# A minibinder at a strand edge of dTDP-4-dehydrorhamnose 3,5-epimerase

The target, dTDP-4-dehydrorhamnose 3,5-epimerase from Alphaproteobacteria: MRIESLSIPGLFLVHPDRHQDARGFFARTYCRETFLRHGLADCSLQCSVSHNVSRGTLRGMHFQSSPHTEAKLVRCSRGRAFDVAVDVRPDSTTFGRWFGIEISVENGVAIYIPRGFAHGFVALEDETDLFYQMAEPFVPAAAAGFRWDDPDVGIEWPTSPAVISERDASLPLLRNLQHV

The starting design, a minibinder of 73 residues: LLLSDDEEMEIEEDEDNPNLLIIVIRNLRTGRAYRIYINLLGPGDGKTEEEIREERRRYREEAEERRERRRRR

The site centres on the target strand running from W98 to E102. The binder's third strand lies alongside it, with backbone hydrogen bonds joining binder R35, Y37 and N39 to target E102, G100 and W98, respectively. Binder Y34, I36 and I38 cover a patch formed by target F99 and I101, while binder L20 and Y37 rest against target W98. At the margins, the binder's N-terminus meets target R2 and E4, and its loops approach target R97, D152 and E156.

All structures and binding outcomes described here come from computation, not measurement. Each round makes one or more replacements in the working design, the best so far, and is judged against it.

## 1. Position 14

Replacing D with S at binder position 14 is predicted to be neutral. The aspartate sits in a loop near target E156, placing like charges together, whereas serine is uncharged and only grazes that glutamate. A backbone hydrogen bond from binder L2 to target R2 also disappears. Relieving the apparent repulsion brings no net gain, and D14 stays.

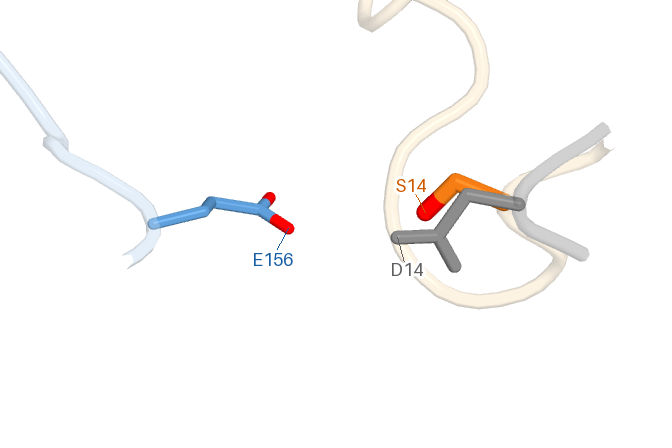
D to S at position 14 beside target E156, with the old side chain in gray, the new one in orange and the target in blue. Here and below, any dashes link polar atoms that lie close in one sampled model; the text goes by what most predictions agree on, which may be fewer bonds.

## 2. Position 36

With I to L at position 36, predicted binding is much weaker. The isoleucine projects from the third strand onto target F99 and I101, and the leucine variant cannot be placed reliably on the target. Both side chains are hydrophobic and equal in size, so shape probably matters: branching at the beta carbon suits a strand and may fit this patch better. I36 is retained.

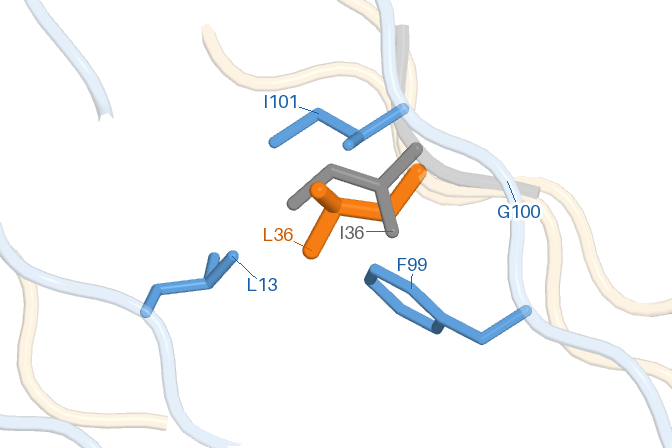
I to L at position 36, with target L13, F99, G100 and I101.

## 3. Position 23

The replacement I to L at position 23, in the second strand, is predicted to be strongly deleterious. I23 has no consistent contact with the target, yet the variant lacks a well-defined binding mode. The isoleucine, which is kept, may support the fold that presents the binding strand.

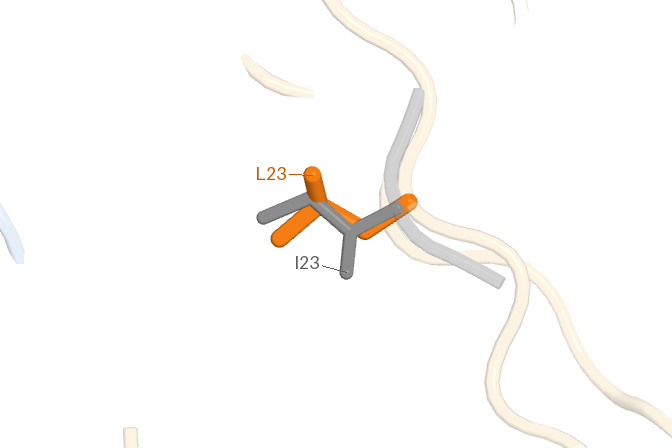
I to L at position 23, with no target residue near enough to show.

## 4. Positions 2 and 47

This round combines L to Y at position 2 with K to L at position 47, and the predicted effect is strongly negative. Binder L2 lies against target E4 and forms backbone hydrogen bonds with target R2 and E4, while the loop residue K47 sits near the like charge of target R97. The variant's placement is too uncertain to explain the loss, and neither replacement can be blamed alone. The pair is dropped.

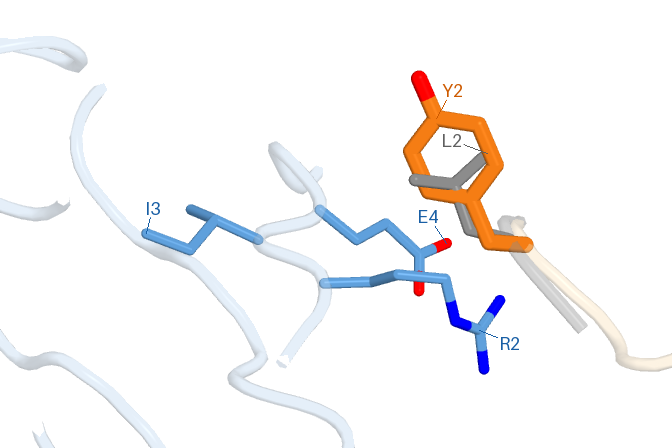
L to Y at position 2, with target R2, I3 and E4.

## 5. Position 3

Predicted binding is weaker after L to W at position 3. The leucine, in the N-terminal loop, only brushes target R2. A bulky indole may be hard to accommodate here, but no dependable complex emerges to confirm this, and L3 remains.

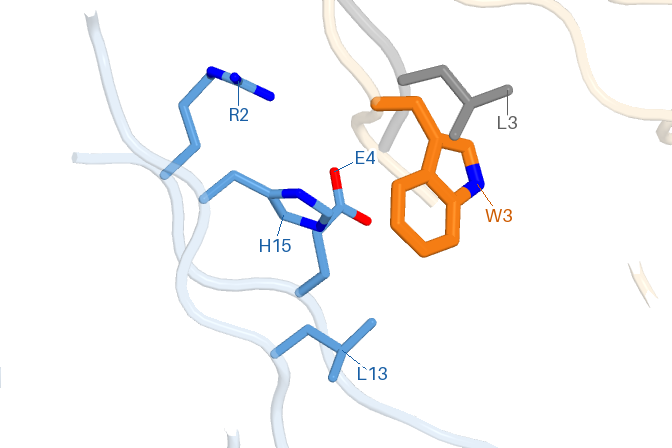
L to W at position 3, with target R2, E4, L13 and H15.

## 6. Position 41

Changing L to K at position 41, in the loop after the third strand, is predicted to be strongly beneficial. The leucine has no lasting contact with the target, and the lysine only just reaches target R97. Nearby, binder N39 gains a hydrogen bond to the backbone of target W98, while binder L2 loses its backbone bond to target R2.

A glancing contact between positive residues does not explain the gain. The effect may be indirect, with a solvent-friendly lysine letting the end of the strand settle against the target. This variant becomes the working design.

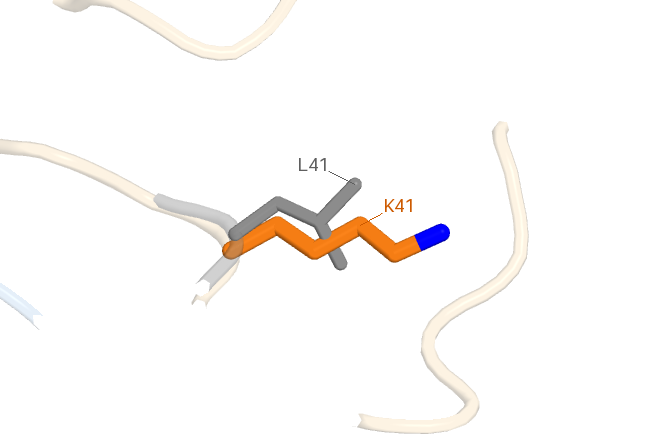
L to K at position 41, with no target residue close enough to appear.

## 7. Positions 20 and 39

Together, L to N at position 20 and N to V at position 39 make predicted binding much weaker. L20, on the second strand, rests on target W98 and E156. N39 also lies against W98 and hydrogen-bonds to its backbone through both main chain and side chain. The variant finds no convincing position and is discarded. Lost hydrophobic cover at 20 or the lost amide at 39 could each be responsible.

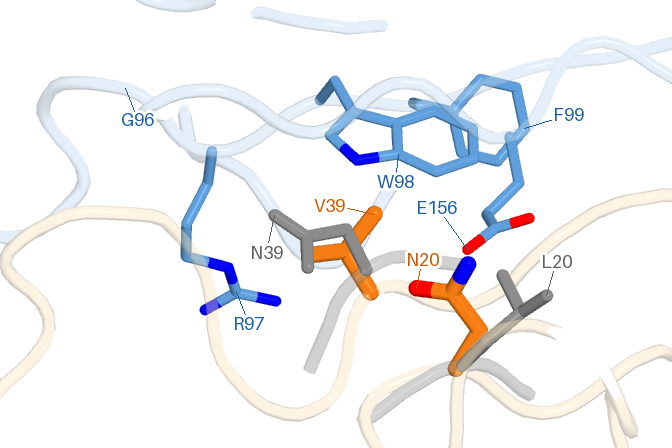
L to N at position 20 and N to V at position 39, laid onto the earlier design's pose, with target R97, W98 and E156.

## 8. Positions 3 and 47

The predicted effect of L to F at position 3 with K to Y at position 47 is strongly negative. In the working design, L3 has no regular partner on the target and K47 remains near target R97. With aromatic rings at both loop positions, the binding mode is unresolved, so contacts offer no explanation. Neither replacement is kept.

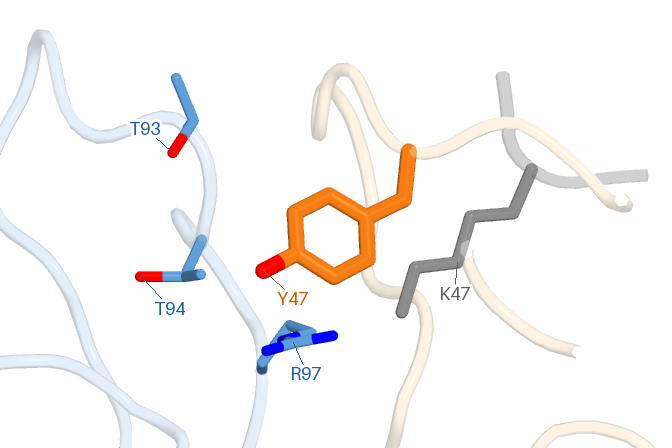
K to Y at position 47, with target T93, T94 and R97.

## 9. Position 34

Exchanging Y for F at position 34 leaves predicted binding about the same. Either ring reaches from the third strand to target I101 and N107, which suggests that the ring supplies the contact and the hydroxyl adds little. The working design keeps Y34.

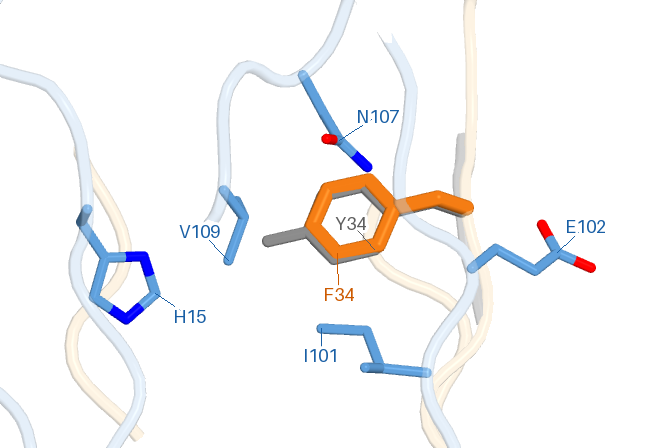
Y to F at position 34, with target I101, N107 and V109.

## 10. Positions 33 and 35

Pairing A to G at position 33 with R to W at position 35 is predicted to be highly deleterious. Both third-strand positions stay near target E102: 33 still skims it, and 35 keeps its packing and strand pairing but loses a further backbone hydrogen bond to it.

New contacts from binder L2, Y34 and Y37 to target R2, E102 and E156, respectively, do not compensate. Glycine may loosen the strand, and tryptophan removes a positive charge beside a glutamate, but these effects are not separated. Both replacements are rejected.

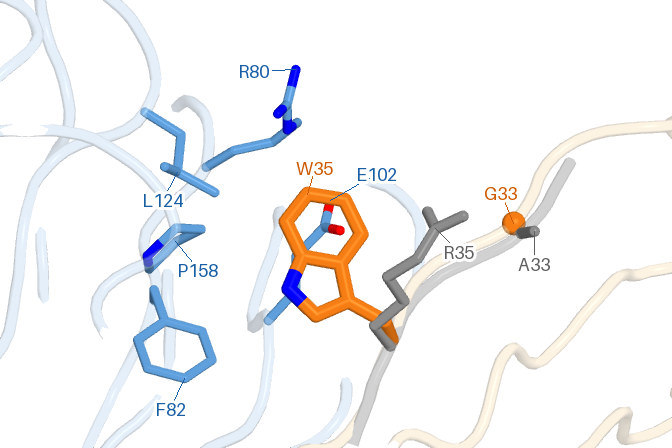
A to G at position 33 and R to W at position 35, with target R80, F82 and E102.

## 11. Position 43

For P to R at position 43, the predicted effect is negative. The loop proline nestles against target G96 and D152. Arginine gives up G96 but adds a salt bridge with D152 and a hydrogen bond to the backbone of target P151, while binder Y34 loses its packing against target I101. Exposed polar bonds may be worth less than a rigid loop and that hydrophobic contact. P43 stays.

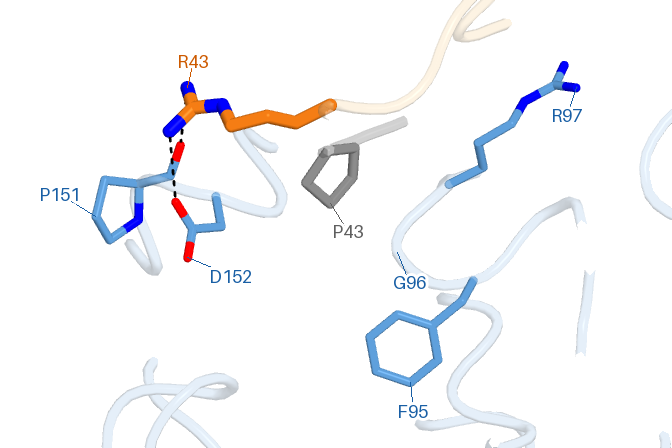
P to R at position 43, with target G96, P151 and D152.

## 12. Positions 39 and 40

Predicted binding is far weaker with N to Y at position 39 and L to F at position 40. N39 ties the end of the strand to target R97 and W98, and L40 lightly touches R97. The variant has no trustworthy bound structure and is set aside. As in round 7, losing the asparagine is a plausible cause, but it again comes with a second replacement.

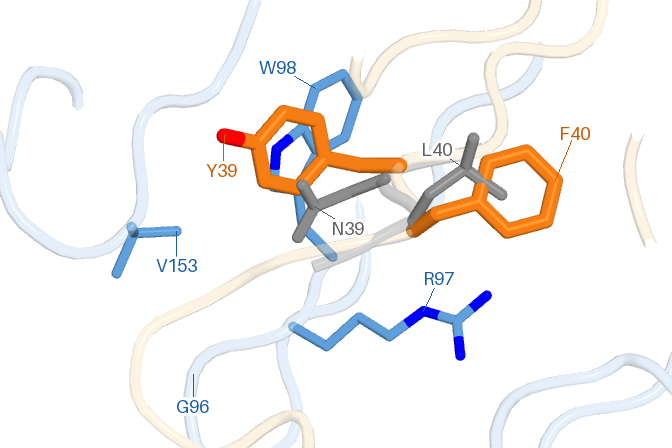
N to Y at position 39 and L to F at position 40, with target G96, R97, W98 and V153.

## 13. Positions 2 and 35

The combination of L to H at position 2 and R to M at position 35 is predicted to be deleterious. Histidine preserves the leucine's contacts with target E4, and binder Y37 gains contact with target E156. Methionine, like tryptophan earlier, keeps the packing and strand pairing with target E102 but loses the additional hydrogen bond and the positive charge. This shared pattern points to a role for arginine without isolating it. The working design is unchanged.

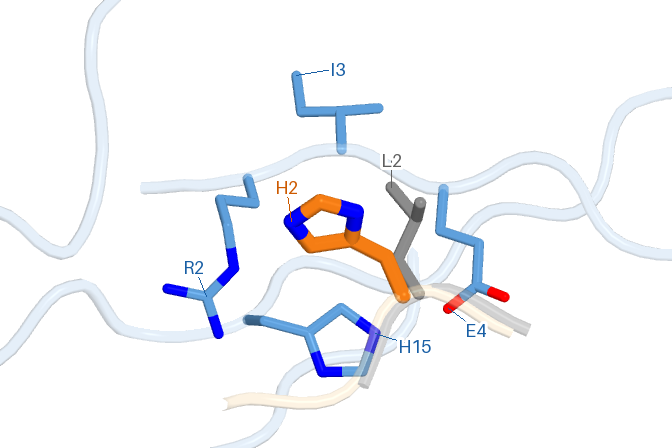
L to H at position 2, with target R2, E4 and H15.

## 14. Positions 36 and 41

Making I to N at position 36 along with K to E at position 41 has a large negative predicted effect. No clear binding arrangement survives. Asparagine would put a polar amide against hydrophobic target F99 and I101, while glutamate, though opposite in charge to target R97, removes the lysine favored in round 6. Either could contribute, and I36 and K41 both stay.

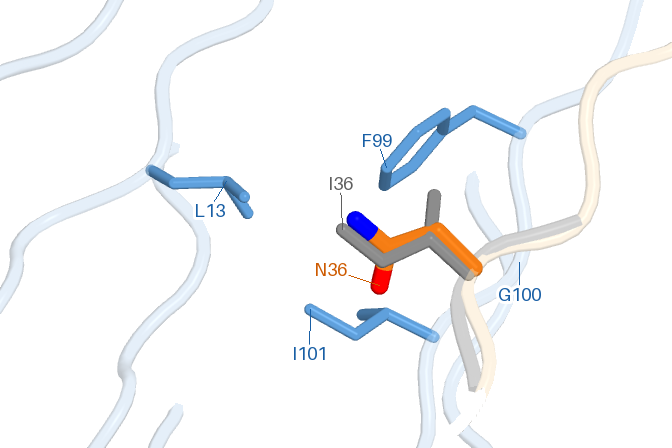
I to N at position 36, with target L13, F99 and I101.

## 15. Position 40

Shortening L to A at position 40 makes predicted binding much weaker. Both side chains make only marginal contact with target R97. Elsewhere, binder N39 loses the hydrogen bond gained in round 6 and binder R35 loses its packing against target E102, although binder L2 regains its bond to target R2. The leucine, which is retained, may brace the loop and so keep the adjoining strand aligned.

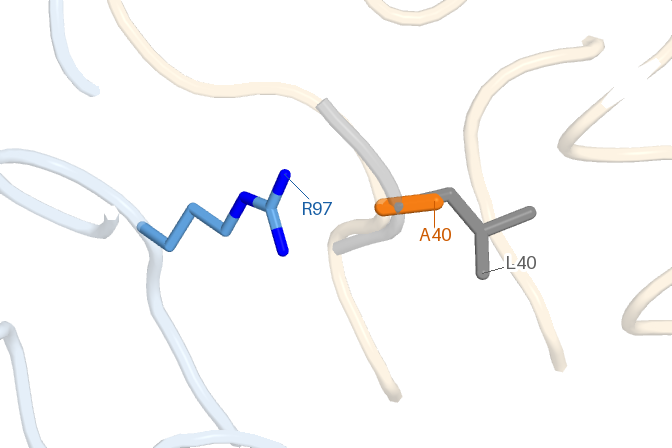
L to A at position 40, with target R97.

## 16. Position 37

The replacement Y to H at position 37 is predicted to be neutral. Histidine preserves the packing against target F82 and W98 and the strand pairing with G100, and adds a hydrogen bond to the backbone of target E156. The smaller ring appears sufficient, but the new bond brings no net advantage, so Y37 stays.

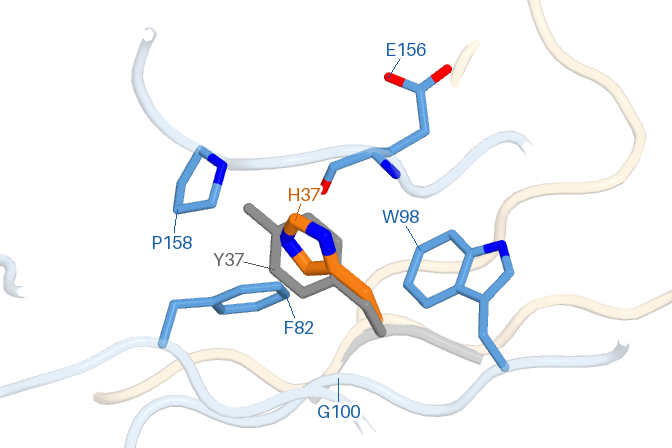
Y to H at position 37, with target F82, W98, G100 and E156.

## 17. Positions 1 and 2

With L to M at position 1 and L to Y at position 2, predicted binding is stronger. Methionine largely withdraws from target E4, where L1 had packing and a backbone hydrogen bond. Tyrosine keeps the backbone bond from position 2 to E4, shifts its packing to target R2 and H15, and hydrogen-bonds to R2.

An aromatic ring suits the flat faces of arginine and histidine, which may explain the gain, although the credit belongs to the pair. The same tyrosine appears in round 4 with a different partner and background, suggesting that it is not harmful in itself. Both replacements are carried forward.

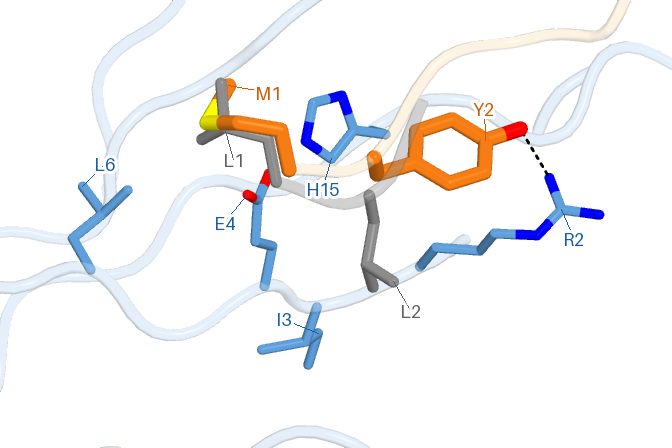
L to M at position 1 and L to Y at position 2, with target R2, E4 and H15.

## The resulting design

The best design overall: MYLSDDEEMEIEEDEDNPNLLIIVIRNLRTGRAYRIYINLKGPGDGKTEEEIREERRRYREEAEERRERRRRR

It carries M1, Y2 and K41. Its predicted binding is much stronger than that of the starting design, and its interface is modelled with confidence.

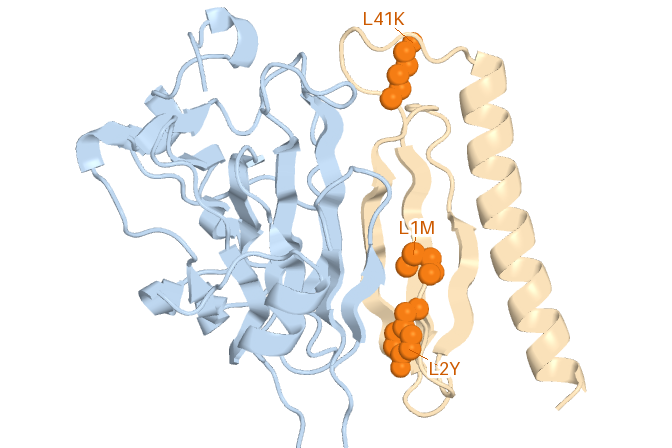
The final complex, with the target in pale blue, the binder in pale orange and the side chains that differ from the start as orange spheres.

## What this target wants from a binder

The predictions favor a strand that pairs with target W98 to E102 and covers the neighboring hydrophobic side chains. On the binder, that means isoleucine at 36 against target F99 and I101, with I38 and L20 adding nonpolar contact. Rings suit positions 34 (Y or F) and 37 (Y or H). R35 and N39 appear to secure the ends of the pairing, though that evidence comes from combined replacements.

Around this core, the predictions favor lysine over leucine at binder position 41, proline at 43, and M1 with Y2 at the N-terminus. They also favor keeping I23 and L40, which matter despite having little or no contact with the target.

The changes to avoid, by these predictions, are leucine at 23 or 36, alanine at 40, arginine at 43 and a bulky aromatic at 3. Removing a like charge or adding a polar bond at the rim does not by itself ensure stronger predicted binding, and appears to matter less than keeping the central strand well seated.